Sixteen successive mutants of a minibinder against an Hpt domain-containing protein from Catenulispora

The target is the Hpt domain-containing protein from Catenulispora, possibly a single domain of a longer chain.

Target sequence: MAREEPSEIGDEPVSRAHLSRMRAEVGDATLHRYAQAYLDLLPERLDRIGRAISAADAAEAERVIVDLQVSSRMLGTRRLAAALTELESSVHAGLLPSTVQFARVRTEARLVAEVVREAMDDGPRSHGPGP

Starting 80-residue binder: MSVLERIDDVEERIREALKNGVSSEEYKRLSEELDKAREAYLNPEKYGVSPEERAELFAALKKVFDLFMELQEQYSRQGR

The two are predicted to dock like this:
Amino acid sequence: MAREEPSEIGDEPVSRAHLSRMRAEVGDATLHRYAQAYLDLLPERLDRIGRAISAADAAEAERVIVDLQVSSRMLGTRRLAAALTELESSVHAGLLPSTVQFARVRTEARLVAEVVREAMDDGPRSHGPGP
Amino acid sequence: MSVLERIDDVEERIREALKNGVSSEEYKRLSEELDKAREAYLNPEKYGVSPEERAELFAALKKVFDLFMELQEQYSRQGR
């Protein structure tokens, strides 16, 4: 018997229930394409955020943070999205983001990448062919 | 405004954004509106969505999600 999720934001880096819902909404091929693009771009996005912060380029930092926030929300990566929201708030307020805040983002991104990669590998073989 | 009317509004705004570009603020707002529509589809009783409306909402969501993915690709490229 399936039960309701005990907590979406505190339990895991990626909501597997959310991924299942997304798969149902857009199909396996689209989910795979989206997830693969997300994984491929993740290191570059993190590097750009770090560089924009170091350069005090608030506009660039906000743009890339929002890019990653929106992409992460779509996959159900709420912990990473929350960490990015905290980082964005500091940047938007003209404050120096702490090394702890950005380290948190990098840690959550690493965990998200592991789970997304596993989710694409473990069940997808029974799904139809890609696009 | 009904859930279906709201998703139609979101579609129009995405199409305008694809044509004219989009600010970070509007991009976030569009993603939030899409989430609200998905929530209504997933919890129809909570949002007063009839089975007939739910079927229409499903079709509208698929279309809007595809358009939003195009917008995401465009938004990501602008920073490169």

Every structure described here is a computer model, and every verdict on binding is inferred from such models, not measured.

The first mutant carries Y27I + D35E + R38L + Q72H, compared with the starting design, which serves as the first working design. It is predicted to bind far more weakly. On the binder's second helix, Y27 lies against target V66 and V70, while I27 keeps only V70. D35 and E35 both pair with target R73. R38 forms a salt bridge with target E25, whereas L38 makes only slight contact with target M22. On the third helix, Q72 bonds to target Y34, and H72 adds contacts with D67, V70 and S71. The loss of the charge pair at position 38 and of contact at position 27 may outweigh those gains, but the four substitutions are not separated. The starting design stays in place.

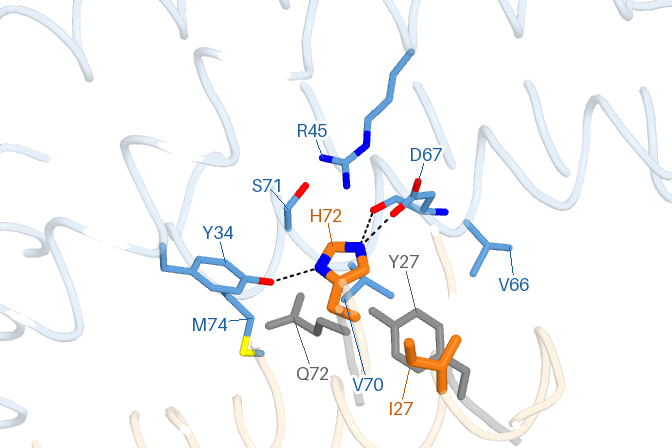
Close-up of Q72H and Y27I, with the old side chains in gray, the new ones in orange and target residues Y34, R45, V66, D67, V70, S71 and M74 in blue. These views use one predicted model apiece and draw its polar contacts as dashes; the text counts only contacts that most of the models share.

The second mutant has one substitution, L42D, near the end of the second helix. The model suggests that it makes binding stronger. L42 rests against target R21. D42 touches both R21 and E25, and it sits close to E25 despite their shared negative charge. Elsewhere, binder D66 gains a salt bridge with target R33. A negative side chain beside R21 is probably more favorable than a nonpolar one, although no salt bridge to R21 is modelled. L42D enters the working design.

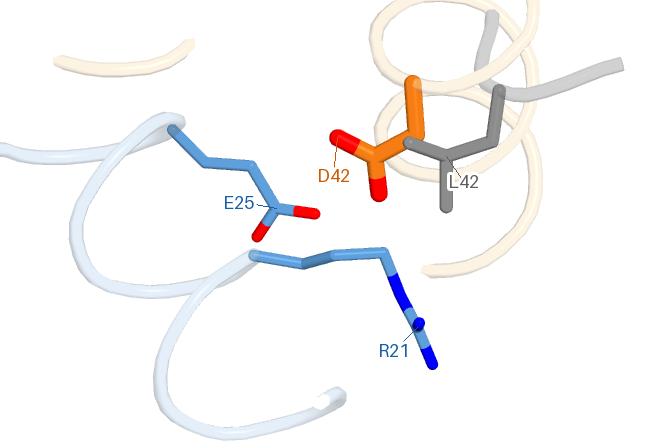
Close-up of L42D, with target residues R21 and E25.

The third mutant combines S24Y + E32K + D66L + R80H. With these changes, the binder is expected to hold the target much more loosely than the working design does. S24 touches target V66, and Y24 adds contact and a hydrogen bond with target E62. The other three positions lose charge pairs: E32 with target R73, D66 with R33, and R80, in the C-terminal loop, with E44. K32 finds no stable partner, L66 moves against target V26, and H80 has only marginal contact with R63. Placing a positive charge at position 32, near R73, is a plausible part of the cost, though the individual shares are unknown. The working design is unchanged.

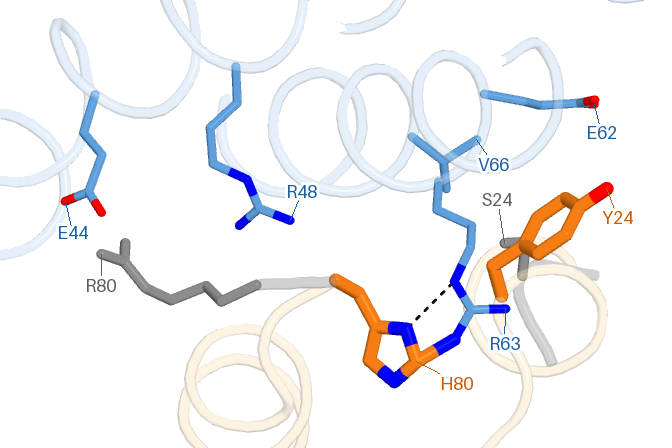
Close-up of S24Y and R80H, with target residues E44, R48, E62, R63 and V66.

The fourth mutant carries E32D + Y41H + F65Y + Y75H. Its engagement with the target likely fades sharply, according to the prediction. D32 keeps the salt bridge with target R73. Y41 lies against target E25, but H41 has no lasting contact. On the third helix, F65 sits among target M22, V26, T30, Y34 and M74. Y65 retains V26 and M74 and bonds to E25, but loses the other three. Y75 contacts target R63 and D67, while H75 keeps only D67. The added hydroxyl at position 65 may fit poorly in a largely nonpolar setting, but three contact-changing substitutions arrive together. None is carried forward.

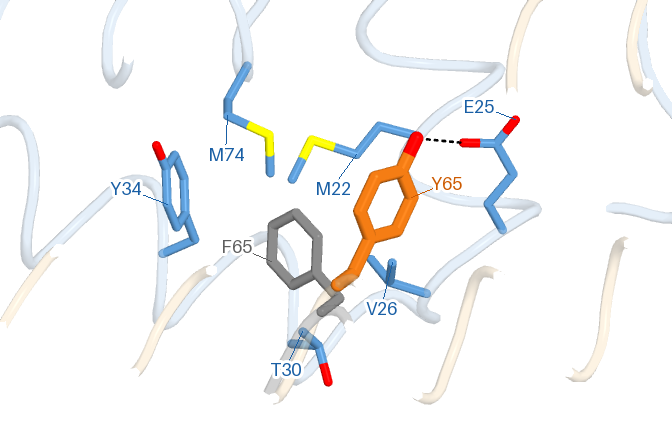
Close-up of F65Y, with target residues M22, E25, V26, T30, Y34 and M74.

The fifth mutant pairs Y27D with F65W. This binder is computed to bind far more weakly than the working design. Y27 begins against target V66 and V70, and F65 against M22, V26, T30, Y34 and M74. The model does not settle on a reliable placement for the mutant, so the new contacts of D27 and W65 cannot be read. A charged aspartate beside two valines is an unfavorable match in general, and tryptophan is larger than phenylalanine, but which of these matters more is unresolved. The working design stays as it is.

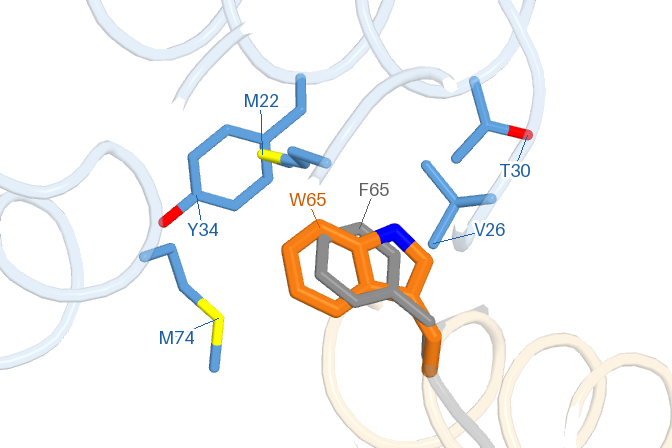
Close-up of F65W, with the variant laid onto the earlier design's pose and target residues M22, V26, T30, Y34 and M74.

The sixth mutant joins S31W + F65H. Together they are predicted to make binding much weaker. S31, on the second helix, touches target V70, and W31 extends this contact to R73. H65 keeps V26 and M74 but gives up M22, T30 and Y34. Binder R38 also loses its salt bridge with target E25 and comes near the like-charged R21 and R78. Histidine is smaller and more polar than phenylalanine, which may explain the thinner contact at position 65, though the effect of W31 is not isolated. Neither substitution is kept.

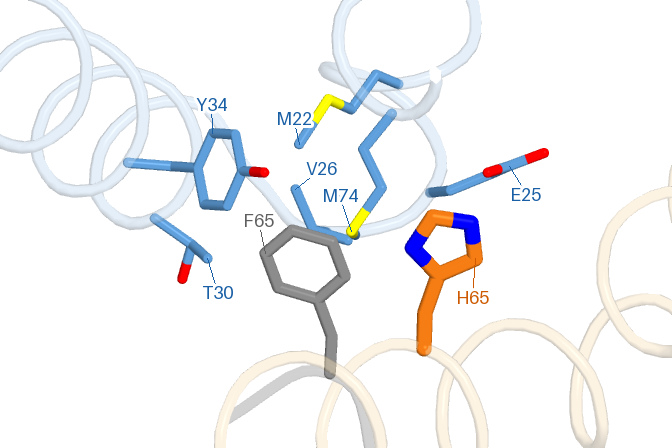
Close-up of F65H, with target residues M22, E25, V26, T30, Y34 and M74.

The seventh mutant makes two conservative changes, S24T + Y27F. After them, the binder is modelled as gripping the target more tightly than the working design does. Both positions keep their partners: T24 remains against target V66, and F27 against V66 and V70. Binder S31 gains hydrogen bonds with target R73, and Q72 gains one to the backbone of D67. Removing the tyrosine hydroxyl and adding a methyl group at position 24 both make the surface facing the valines less polar, a likely benefit that cannot be divided between them. Both substitutions join L42D in the working design.

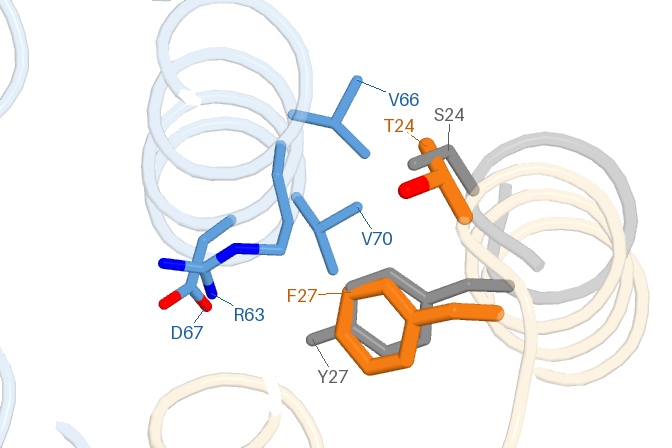
Close-up of Y27F and S24T, with target residues R63, V66, D67 and V70.

The eighth mutant has R38Q + D66E. Its hold on the target likely weakens, by the model's estimate. R38 is well connected in the working design, with a salt bridge to target E25 and hydrogen bonds to H18 and the backbone of M74. Q38 keeps only a hydrogen bond to E25. D66 pairs with target R33, while E66 has just a faint contact with T30. Glutamine has no charge with which to pair with E25, so the loss at position 38 is a reasonable explanation, though D66E may contribute. The working design is retained.

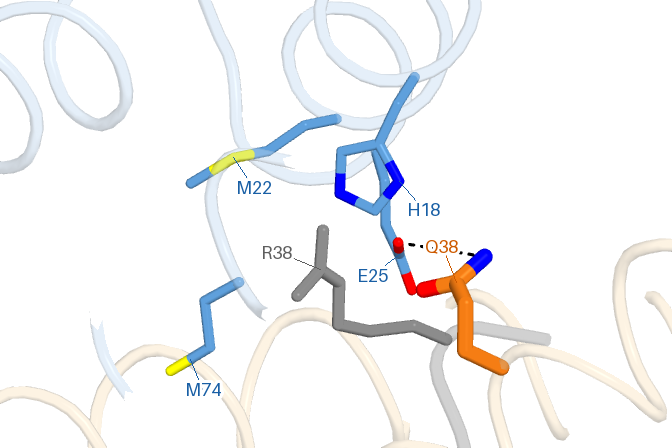
Close-up of R38Q, with target residues H18, M22, E25 and M74.

The ninth mutant brings together S31G + D42W + F58L + D66L. It is predicted to bind about as strongly as the working design. G31 loses the contacts of S31 with target V70 and R73, and L66 loses the salt bridge of D66 with R33. F58, on the third helix, lies against target E25, and L58 only grazes A24 and E25. W42, by contrast, contacts R21 and A24 and bonds to E25, without the like-charge clash of D42. Gains at position 42 may offset losses elsewhere, but the mutant cannot show this directly. None of the four is adopted.

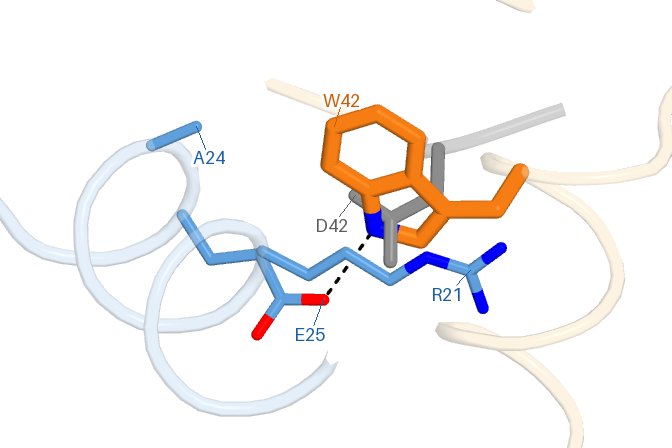
Close-up of D42W, with target residues R21, A24 and E25.

The tenth mutant changes the end of the chain with S76K + R80Q. These substitutions are expected to make binding much weaker. S76, on the third helix, forms hydrogen bonds with target R45 and D67. K76 still lies against D67, but neither hydrogen bond remains. R80 has only light contact with target R48 and E60, and Q80 has none that lasts. Binder D35 also loses its salt bridge with target R73. The missing polar bonds at position 76 are a plausible cause, although the size of the drop is not fully explained by these contacts. The working design does not change.

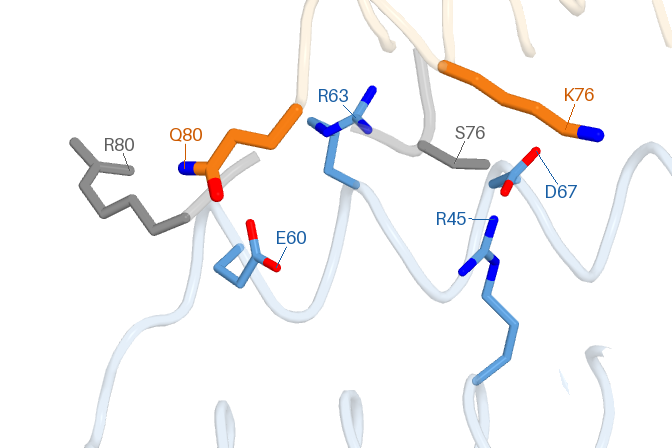
Close-up of S76K and R80Q, with target residues R45, E60, R63 and D67.

The eleventh mutant carries D35L + R38F + D42W + S76R. With all four, the binder is predicted to hold the target more tightly than the working design does. L35 exchanges a salt bridge with target R73 for contact with R73 and M74. F38 gives up the polar bonds of R38 and lies against M22, E25 and V26. W42 touches H18, R21 and M22. R76 forms a salt bridge with D67, bonds to S71 and reaches L41, despite sitting near the like-charged R45. Broader nonpolar contact on the second helix and the new charge pair with D67 probably both help, but their shares are unknown. All four substitutions enter the working design, with W42 replacing D42.

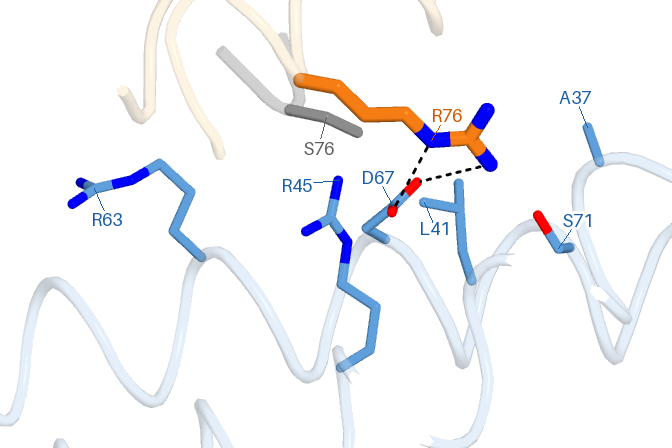
Close-up of S76R, with target residues A37, L41, R45, R63, D67 and S71.

The twelfth mutant combines F38Y + L61V + F65R + F68V. Its engagement with the target likely collapses to a large degree, according to the prediction. In the working design, F38 contacts M22, E25 and V26, L61 lies against E25, F65 sits among M22, V26, T30 and Y34, and F68 meets V70 and M74. The mutant has no dependable modelled placement, so its contacts cannot be compared. Putting a charged arginine where F65 meets nonpolar side chains is a likely problem, but the other three changes remain possible contributors. The working design stands.

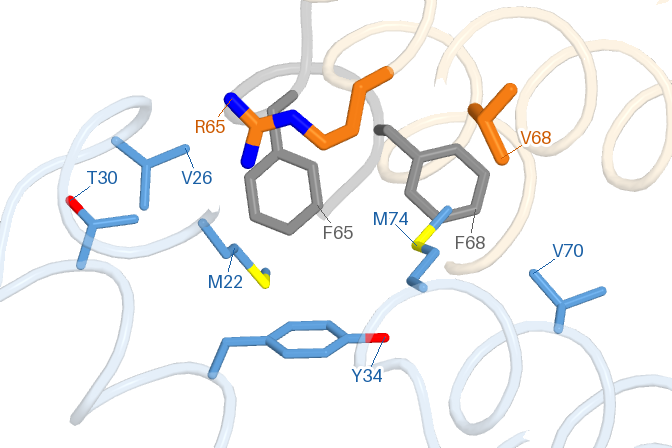
Close-up of F65R and F68V, with target residues M22, V26, T30, Y34, V70 and M74.

The thirteenth mutant tests E32D alone. This binder is predicted to bind about as strongly as the working design. E32 and D32 both form a salt bridge with target R73, and no other contact changes. The shared negative charge probably accounts for the similar result. It also suggests that the large loss in the fourth mutant, which included E32D, comes mainly from its other substitutions. E32 remains in the working design.

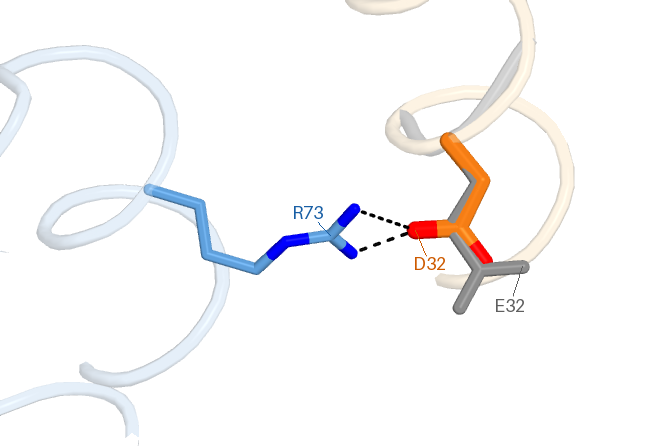
Close-up of E32D, with target residue R73.

The fourteenth mutant has E32S + L61N. The pair is expected to make binding no different. S32 loses the salt bridge with target R73 and has no stable contact in its place. L61 lies against target E25, and N61 keeps that contact while adding a hydrogen bond. Binder W42 also gains a hydrogen bond to E25. The new polar bonds near E25 may compensate for the lost charge pair, or that pair may contribute little. The working design is unchanged.

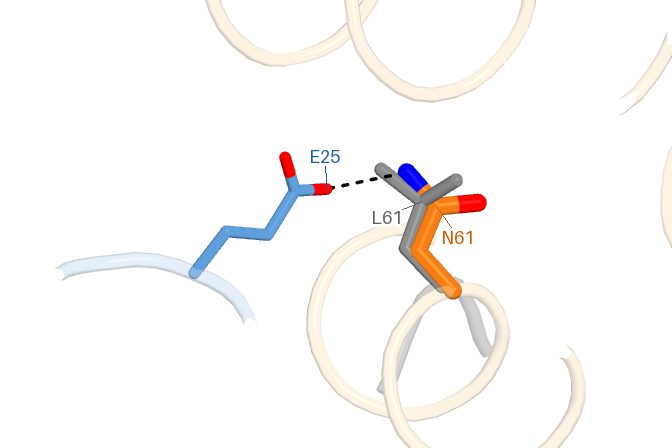
Close-up of L61N, with target residue E25.

The fifteenth mutant carries Y75E + R80K. After these changes, the binder is computed to hold the target far more loosely than the working design does. Y75 contacts target R63 and D67, and its side chain bonds to the backbone of R63. E75 makes no lasting contact. R80 has only a faint contact with R48, and K80 has none. The whole binder also shifts in the model, and F27 loses V66 while E32 loses R73. Losing the aromatic ring at position 75 is the more likely cause, since R80 contributes little contact beforehand. Neither substitution is kept.

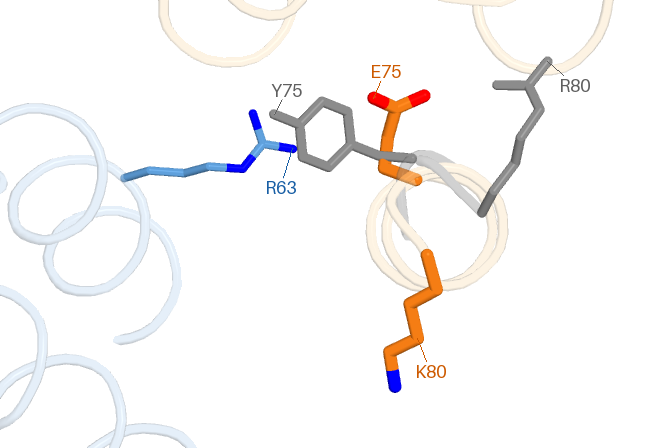
Close-up of Y75E and R80K, with the old binder laid onto the new pose and target residue R63.

The sixteenth mutant has the single substitution F58Q. Its engagement with the target likely remains steady, by the model's estimate. F58 lies against target E25, while Q58 has only a slight contact with it. The change removes an aromatic ring at little predicted cost, so this contact probably contributes little. F58 stays.

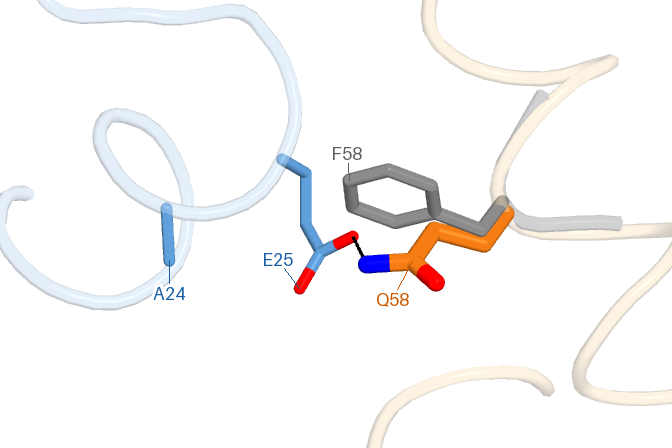
Close-up of F58Q, with target residues A24 and E25.

The best design overall is therefore the working design set by the eleventh mutant. It differs from the start by S24T + Y27F + D35L + R38F + L42W + S76R, and it is predicted to bind far more strongly than the starting binder.

Final binder: MSVLERIDDVEERIREALKNGVSTEEFKRLSEELLKAFEAYWNPEKYGVSPEERAELFAALKKVFDLFMELQEQYRRQGR

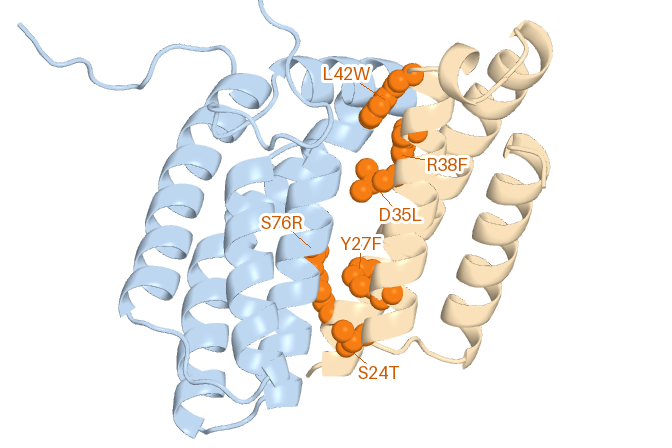
The whole final complex, with the target in pale blue, the binder in pale orange and the side chains that differ from the start shown as orange spheres.

Taken together, the predictions favor a binder with a nonpolar, aromatic core and a few well-placed polar bonds. Position 27 faces target V66 and V70, where phenylalanine does well, while isoleucine and aspartate appear only in much weaker mutants. Position 65 faces M22, V26, T30 and Y34. Phenylalanine is the safest choice there, since tyrosine, tryptophan, histidine and arginine all coincide with large predicted losses, though never as lone changes. Position 38 suits either arginine, which pairs with E25, or phenylalanine, which reaches M22 and V26; leucine and glutamine occur in weaker mutants. At position 42, aspartate improves on leucine by itself, and tryptophan is also accepted in combination.

Toward the end of the third helix, tyrosine at position 75 is worth keeping beside R63 and D67, as histidine and glutamate both accompany large losses. Position 76 favors a side chain that bonds to D67: serine does so, arginine adds a salt bridge, and lysine, which forms neither bond in the model, appears in a much weaker mutant. Other sites are more forgiving. Position 32 tolerates aspartate alone and serine alongside L61N, but lysine near R73 is best avoided. Position 58 tolerates glutamine. The main things to avoid are charged or more polar groups at position 65, a negative charge against the valines at position 27, and the loss of the aromatic ring at position 75. Most of these lessons rest on substitutions made together, so they are guides to what the models prefer, not proof of what each residue does.